The target is the Impact N-terminal domain-containing protein from the Terrabacteria group.

Target sequence: MKLLNTYTLEVKKSKFICYYYEVNTVEEVKNIIESLKKEHKKARHIPYAYKIDQIIKKSDDKEPSGTSGMPILNIIEKNNLNHVLIAVVRYFGGIKLGAGGLIRAYGNAAKEGIKVN

Starting antibody Fv, with each chain numbered sequentially: VH: EVQLQESGPSLVKPSQTLSLTCSVTGDSVINDFWSWIRKFPGNKLEYMGYIMDKDYTSYHPSLKSRISITRDTSKNQYYLQLNSVTTEDTATYYCASFNRGVWGAGTTVTVSS VL: DIVLTQSPATLSVTPGDSVSLSCRASQSVDDFLHWYQQKSHESPRLLIKYTSTLVSGIPSRFSGSGSGTDFTLSINSVETEDFGMYFCQQYFSDPFTFGGGTKLEIK

The two are predicted to dock like this:
């Protein structure tokens, strides 16, 4: 496994930290997610998506259903990525974003996060 | 396979409240956000609003004072209530899953004296 | 509200023709745009999500492109089952809005 990039986006005081990984196995994904939970103990949400060949999974991690995992997966699919995990750590800033706001924030964090230089 | 079905009256008098039910099968109502959308005569579509997890709702600003969307997870249903209807509310009403893009068959509601 | 303007209002074609349907937004919606198909007496069917992602089960002759304010739905080699209404929908900003539709009809 390899961390390819990170990107931080702030929207209405909420912070969204994208972690973009190259991964080869589901076990690597599980280890990365557990490591992020330990590093970000105060974060309320770590939604993610990954694709490893035919294995495709997404998680909203207690965000409203469809507002985070799916926007992240859309970025993986649109860019034809494979053997990747994108995880976005959210720190709640006290202002609710609505469905459109969450979809936009997670999608944009992932979109910028995959820009590796 | 997710299916949605609208039910409720086909005729409502002006100033009354329109109440519709969407019954969801093939998935739990907690696993998506669930929309009410209407199609006016002349084929114009309006996104009325949605309900999602923890009963968060968002409503079209033009409807905000008269619309309510609620759900009952034990019945796997969600509901539209539109108060103080006028003839301008005559439309075909659809319930829909946002994430799957699946809509109910629609129910035509006429507001007339 | 973000206004979506679809053109043409009606497009008359012969099966086998290739066509493009336009959707223009009054302000940028980034890539947060869906395309729906609605046939007579049926409910809308989601064809394309997130500007260009083909929904599972939709024929590969459908494709979507664009970004920001200008979006296109393309149909390569129209089949008789493709005639009907096509709507774009933005979900960039509440309230979500639809375009006025394009009717695809047989010539």
């Amino acid at each position: 496994m390899k961390l390819l990039n990170t990107y931080t986006l702030e929207v209405k005081k909420s912070k969204f930290i994208c972690y973009y990984y190259e991964v080869n196995t589901v076990e690597e994904v599980k280890n990365i997610i557990e490591s992020l939970k330990k590093e970000h103990k105060k974060a309320r949400h770590i939604p993610y998506a990954y694709k490893i060949d035919q294995i495709i999974k997404k998680s909203d991690d207690k965000e409203p259903s469809g507002t985070s995992g799916m926007p992240i997966l859309n970025i993986i699919e649109k860019n034809n990525l494979n053997h990747v995990l994108i995880a976005v750590v959210r720190y709640f800033g006290g202002i609710k974003l609505g469905a459109g706001g969450l979809i936009r924030a997670y999608g944009n964090a992932a979109k910028e996060g995959i820009k590796v230089n | 396979e997710v299916q949605l079905q609208e039910s409720g009256p086909s005729l409502v008098k002006p100033s009354q409240t329109l109440s519709l039910t969407c019954s969801v099968t093939g998935d739990s109502v907690i696993n998506d956000f669930w929309s009410w959308i209407r199609k006016f005569p002349g084929n114009k579509l309006e996104y009325m609003g949605y309900i999602m997890d923890k009963d968060y709702t968002s409503y079209h600003p033009s409807l905000k004072s008269r619309i309510s969307i609620t759900r009952d997870t034990s019945k796997n249903q969600y509901y539209l209530q539109l108060n103080s209807v006028t003839t301008e509310d005559t439309a075909t009403y659809y319930c829909a899953s946002f994430n799957r893009g699946v809509w109910g068959a629609g129910t035509t509601v006429t507001v007339s004296s | 509200d973000i206004v979506l303007t679809q053109s043409p209002a009606t497009l008359s074609v012969t099966p086998g023709d290739s066509v493009s349907l336009s959707c223009r937004a009054s302000q940028s919606v980034d890539d947060f745009l869906h395309w729906y198909q609605q046939k007579s007496h049926e409910s809308p069917r989601l064809l394309i999500k997130y500007t260009s992602t083909l929904v599972s089960g939709i024929p590969s002759r459908f494709s979507g492109s664009g970004s920001g304010t200008d979006f296109t739905l393309s149909i390569n080699s129209v089949e008789t089952e493709d005639f009907g209404m096509y709507f774009c929908q933005q979900y960039f900003s509440d309230p979500f809005t639809f375009g006025g539709g394009t009717k695809l009809e047989i010539k």

All structures and binding outcomes here are computational predictions, and none has been measured.

## Trial 1: Heavy 33, light 31 and 92

Problem: Heavy Phe33 rests on target Thr67 and Ala99, light Asp31 forms a salt bridge with target Lys78, and light Phe92 lies against target Arg104, hydrogen-bonding to it through the backbone. What follows from heavy F33Q with light D31W and F92Q?

Solution: The modelled interaction gets weaker, and no reliable pose emerges. Losing aromatic packing and a charge pair could each matter, but their effects cannot be separated. The starting design remains the incumbent, the best so far.

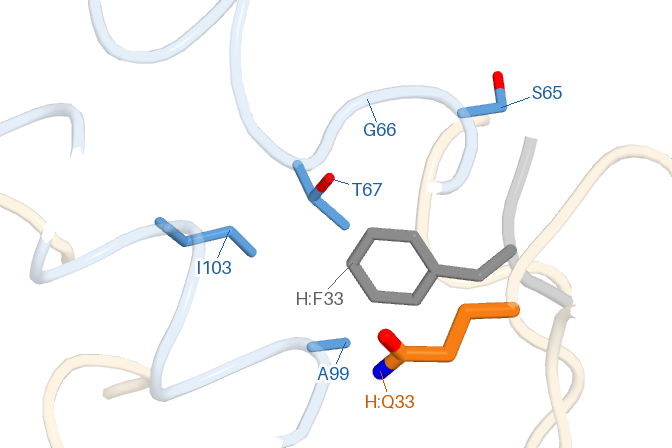
Heavy F33Q near target Thr67, Ala99 and Ile103, with the old side chain gray, the new one orange and target residues blue. In every panel, a dashed line is a polar contact in that particular model; some don't hold up in repeat predictions, and the text doesn't count them.

## Trial 2: Light 50, 52 and 96

Problem: Light Tyr50 packs against target Asn74, light Ser52 grazes target Lys78, and light Phe96 covers target Gly100. How do light Y50D, S52E and F96N fare together?

Solution: The variant underperforms in silico and cannot be placed with confidence. Acids might attract Lys78, but that probably does not repay the removal of both rings.

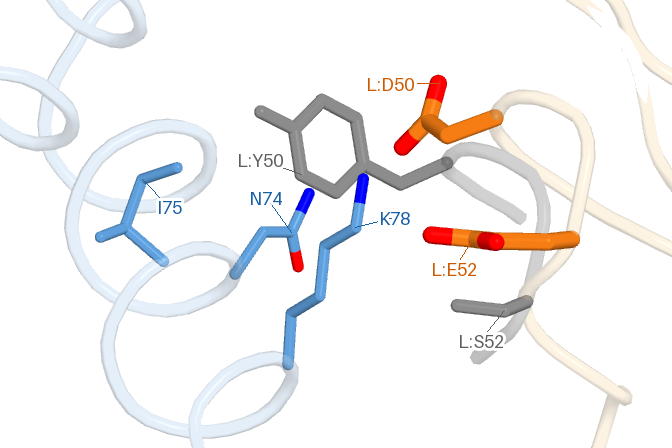
Light Y50D and S52E beside target Asn74, Ile75 and Lys78.

## Trial 3: Light 31 and 32

Problem: Next to light Asp31 and its salt bridge, light Phe32 lies on target Ile103 and Arg104. What happens with light D31A and F32G?

Solution: The pair is predicted to diminish binding, and the pose becomes uncertain. Alanine cannot pair with a charge and glycine has no side chain to pack, so either loss could be responsible.

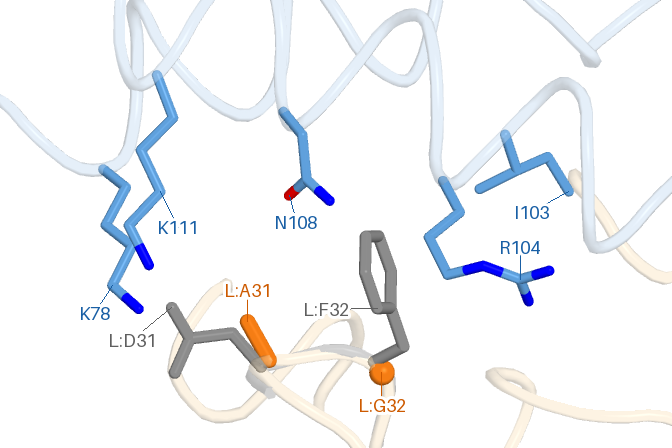
Light D31A and F32G laid onto the earlier pose, near target Lys78, Ile103 and Arg104.

## Trial 4: Heavy 31

Problem: The backbone of heavy Asn31 hydrogen-bonds to target Ser65. What does heavy N31I do?

Solution: The predicted effect is negative, with no dependable pose. Isoleucine retains the backbone groups, so the contact alone does not explain this. A branched, hydrophobic side chain may fit poorly beside this polar target loop.

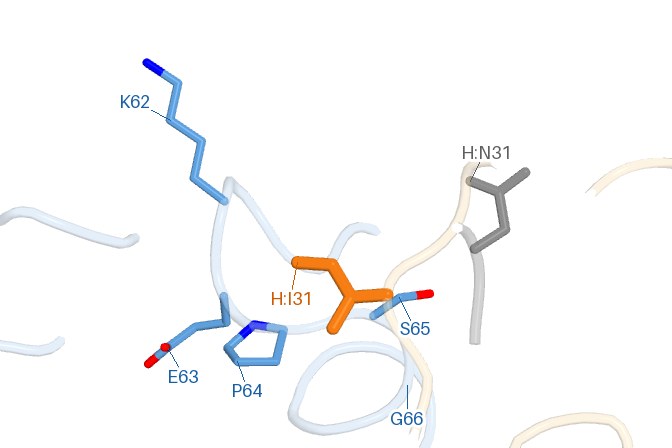
Heavy N31I laid onto the earlier pose, beside target residues Lys62 to Gly66.

## Trial 5: Light 96

Problem: Light Phe96 sits against target Gly100. What difference does the hydroxyl added by light F96Y make?

Solution: The variant is inferior by the score, and its placement is unresolved. Glycine lets a ring approach the target backbone closely, perhaps leaving neither room nor a partner for a hydroxyl.

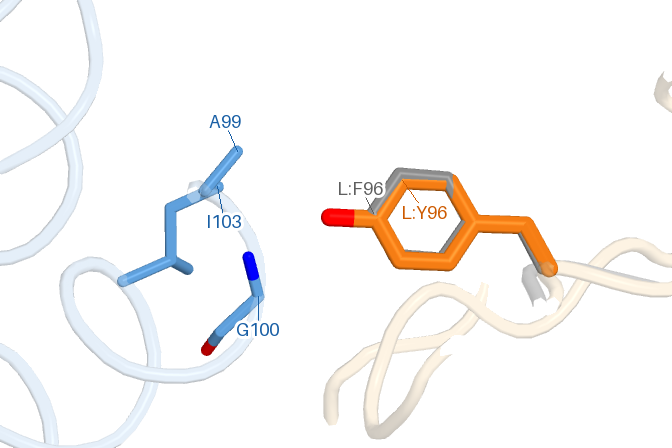
Light F96Y laid onto the earlier pose, near target Ala99, Gly100 and Ile103.

## Trial 6: Heavy 99, light 92 and 94

Problem: Heavy Asn99 brushes target Ser65 and Gly66, light Phe92 packs against target Arg104, and light Asp94 just reaches target Gly100. What comes of heavy N99R with light F92E and D94T?

Solution: This combination underperforms in silico, without a trustworthy pose. Arginine may crowd the target loop, and glutamate may be a poor substitute for a ring despite complementing Arg104 in charge. No replacement can be singled out.

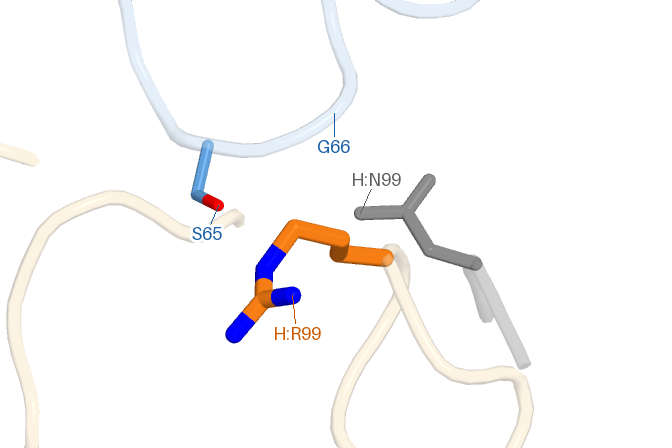
Heavy N99R beside target Ser65 and Gly66.

## Trial 7: Heavy 99

Problem: Heavy Asn99 has only marginal contact with target Ser65 and Gly66. What happens when heavy N99G removes its side chain?

Solution: The replacement is predicted to boost binding greatly and becomes the incumbent. Gly99 itself still hardly meets the target, but heavy Asn31 now bonds backbone to backbone with Ser65, and heavy Asp32 packs against that serine. Less bulk or more flexibility probably lets neighboring loops settle, which also fits the setback in the variant containing arginine.

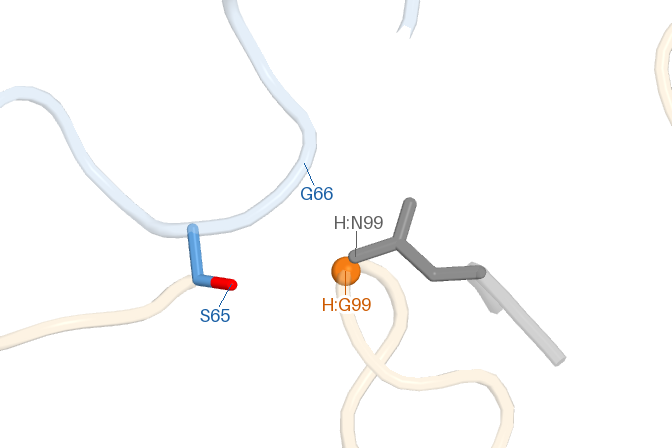
Heavy N99G beside target Ser65 and Gly66.

## Trial 8: Heavy 53, light 32 and 92

Problem: Heavy Asp53 touches target Pro64, light Phe32 covers target Ile103 and Arg104, and light Phe92 also engages Arg104. How does heavy D53N with light F32Y and F92Y compare?

Solution: The modelled interaction gets stronger, and all three replacements are carried forward. Each position keeps its contacts and light Tyr32 adds a hydrogen bond to target Asn108, although heavy Phe33 loses touch with Ile103. Preserving the rings while adding polar groups plausibly helps, but the credit belongs to the set.

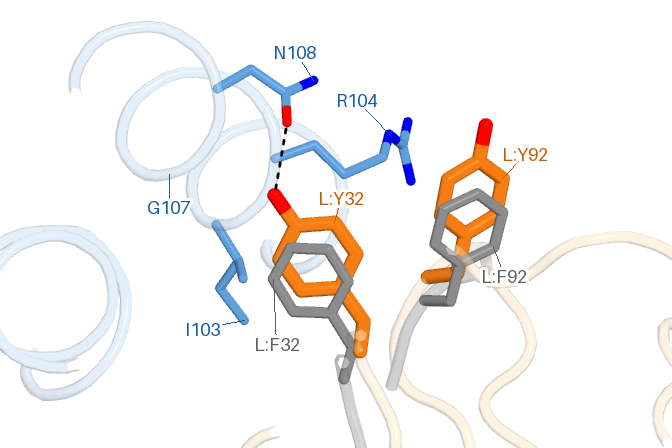
Light F32Y and F92Y near target Ile103, Arg104 and Asn108.

## Trial 9: Light 93

Problem: Light Ser93 lies at the edge of target Arg104. What does light S93D bring?

Solution: The predicted effect is neutral, so the incumbent stays. Asp93 does form a salt bridge with Arg104, but the cost of shedding water from both charges may cancel the benefit.

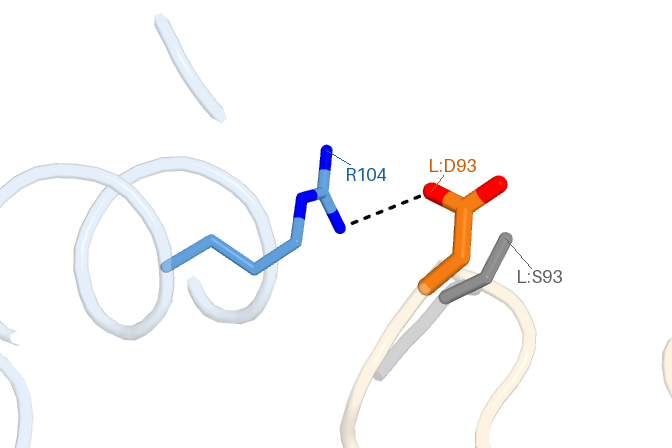
Light S93D beside target Arg104.

## Trial 10: Heavy 32 and light 91

Problem: Heavy Asp32 presses on target Ser65, and light Tyr91 on target Ile103. What is the effect of heavy D32G with light Y91I?

Solution: The pair outperforms the incumbent in silico and takes its place. Gly32 only skims Pro64 and Ser65, as Ile91 does Ile103. Heavy Asn53 gains a hydrogen bond to the backbone of target Lys62. However, the bonds from heavy Asn31 to Ser65 and from light Tyr32 to Asn108 disappear, as does light Tyr50's packing on target Ile75. These contacts do not readily explain the gain, though smaller residues may ease the fit.

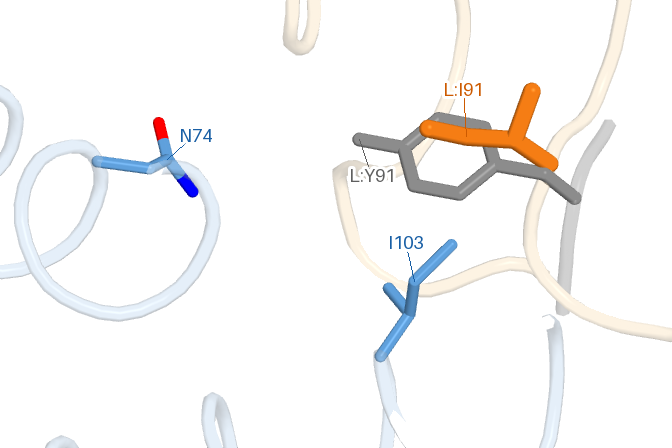
Light Y91I near target Asn74 and Ile103.

## Trial 11: Heavy 33

Problem: Heavy Phe33 spans target Thr67 and Ala99. How does heavy F33L fare?

Solution: The variant is superior by the score and becomes the incumbent. Leu33 keeps Ala99 but releases Thr67, and heavy Met52 leaves Ala99. Meanwhile heavy Phe98 gains packing on target Gly66, and light Ile91 settles against Ile103. Leucine probably allows closer seating while preserving the hydrophobic character that glutamine lacked in trial 1.

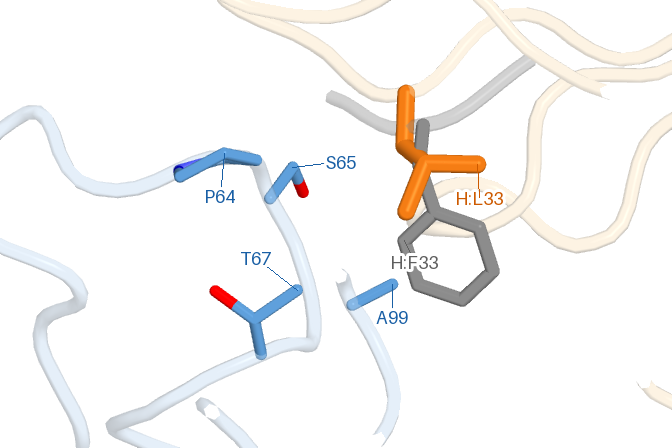
Heavy F33L near target Pro64, Thr67 and Ala99.

## Trial 12: Heavy 56

Problem: Heavy Tyr56 lies along target Lys96, Leu97 and Gly98, hydrogen-bonding to the Gly98 backbone. What follows from heavy Y56Q?

Solution: The modelled interaction is about as strong as before, and the incumbent keeps its tyrosine. Gln56 packs against Lys96 and bonds to the Leu97 backbone, while light Ser52 gains a hydrogen bond to target Lys78. These bonds may compensate for the missing ring.

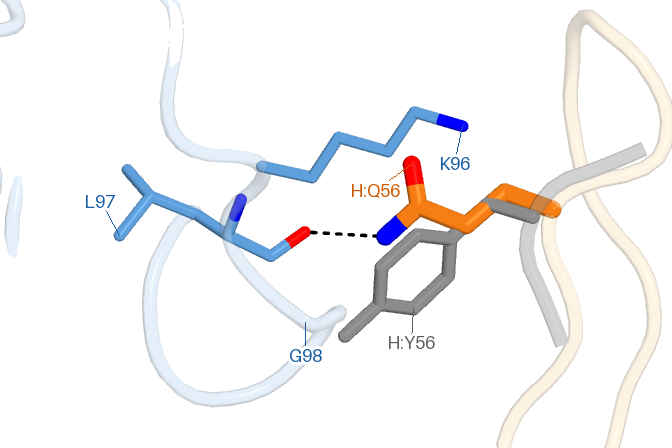
Heavy Y56Q beside target Lys96, Leu97 and Gly98.

## Trial 13: Light 52 and 93

Problem: Light Ser52 and Ser93 make glancing contact with target Lys78 and Arg104, respectively. What do light S52K and S93L change?

Solution: The variant is level with the incumbent by the score and is set aside. Lys52 has no lasting target contact, and Leu93 only grazes Arg104. Both positions seem peripheral enough to tolerate varied chemistry.

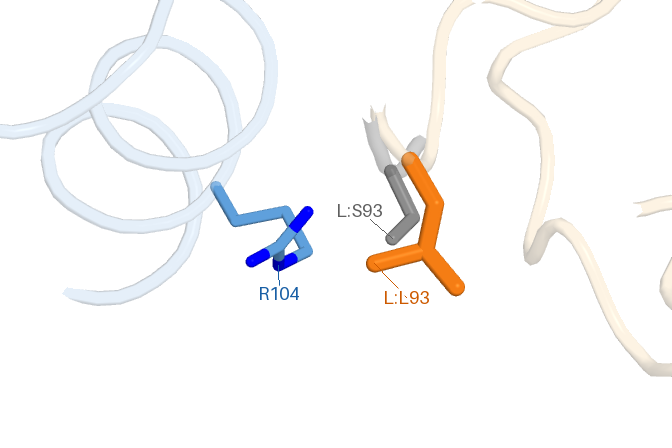
Light S93L beside target Arg104.

## Trial 14: Heavy 31 and 50

Problem: Heavy Asn31 now just brushes target Lys62, while heavy Tyr50 packs against target Ala99 and hydrogen-bonds to its backbone. What results from heavy N31G with Y50V?

Solution: The predicted effect is strongly negative. Gly31 skims Ser65, and Val50 has no stable target contact. Heavy Met52 loses its packing on Gly98, and heavy Tyr56 on Lys96 and Gly98. Heavy Leu33 picks up Pro64 and Thr67, and light Lys49 pairs with target Glu77, apparently too little compensation. Valine is short and has no hydroxyl, making it a likely contributor, though not an isolated one.

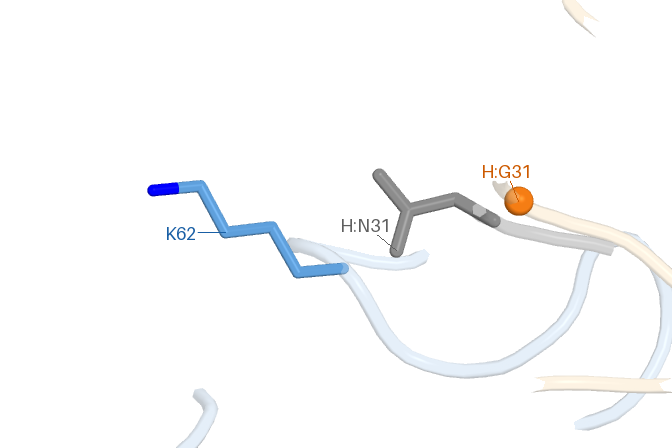
Heavy N31G near target Lys62.

## Trial 15: Heavy 50 and light 32

Problem: Heavy Tyr50 holds target Ala99, and light Tyr32 lies across target Ile103 and Arg104. How does heavy Y50V fare alongside light Y32L?

Solution: The pair is predicted to diminish binding, so the incumbent stands. Val50 again loses contact, and Leu32 keeps Ile103 but not Arg104. Heavy Met52 shifts from Pro64 and Gly98 to Ala99, while heavy Leu33 gains Pro64 and Thr67. Both variants containing Y50V lose ground, suggesting that the tyrosine matters, although neither tests it alone.

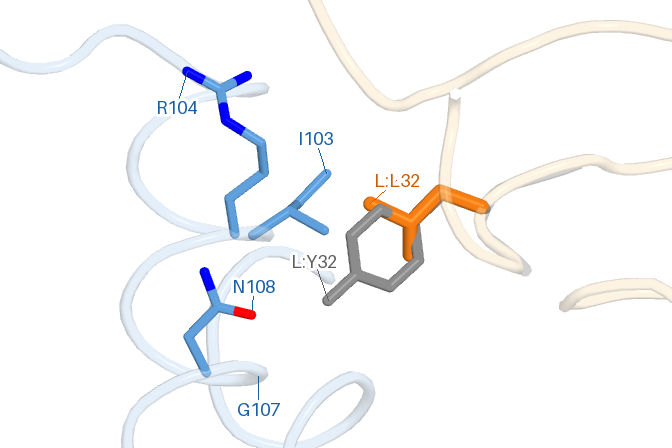
Light Y32L near target Ile103, Arg104 and Asn108.

## What the target wants

The best design comes from trial 11 and carries heavy D32G, F33L, D53N and N99G with light F32Y, Y91I and F92Y. It has a confidently modelled interface and far outperforms the starting design in silico.

Final sequence: VH: EVQLQESGPSLVKPSQTLSLTCSVTGDSVINGLWSWIRKFPGNKLEYMGYIMNKDYTSYHPSLKSRISITRDTSKNQYYLQLNSVTTEDTATYYCASFGRGVWGAGTTVTVSS VL: DIVLTQSPATLSVTPGDSVSLSCRASQSVDDYLHWYQQKSHESPRLLIKYTSTLVSGIPSRFSGSGSGTDFTLSINSVETEDFGMYFCQQIYSDPFTFGGGTKLEIK

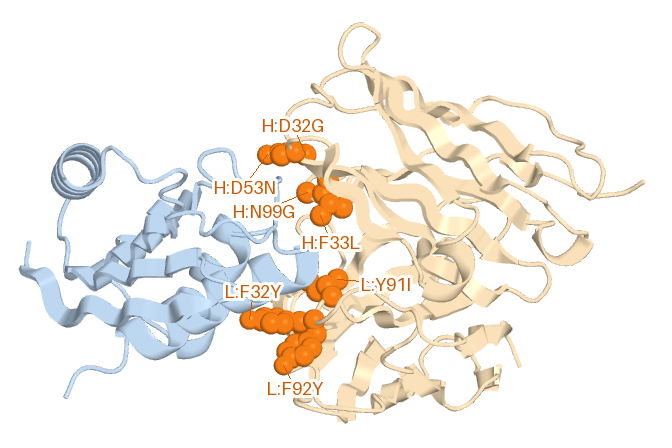
The final complex, with the target pale blue, the binder pale orange and side chains that differ from the start as orange spheres.

Around target Ala99 and Gly100, the predictions favor close hydrophobic packing: leucine at heavy 33, phenylalanine at light 96, and a tyrosine at heavy 50 that can bond to the target backbone. Along target Ile103 and Arg104, they favor rings at light 32 and 92, supported by light Ile91 and heavy Phe98. Light Asp31 and Tyr50 engage target Asn74 and Lys78, though these two were only replaced in combinations.

Near the target loop from Lys62 to Gly66, the predictions favor little bulk, most clearly glycine at heavy 99, with glycine at heavy 32 and asparagine at heavy 53 accepted alongside other changes. Heavy 56 tolerates glutamine, and the replacements at light 52 and 93 offer no predicted gain, even with a new salt bridge. The results argue against isoleucine at heavy 31, tyrosine at light 96 and, less directly, trading the rings at heavy 50 and light 32, 50 and 92 for small or charged side chains.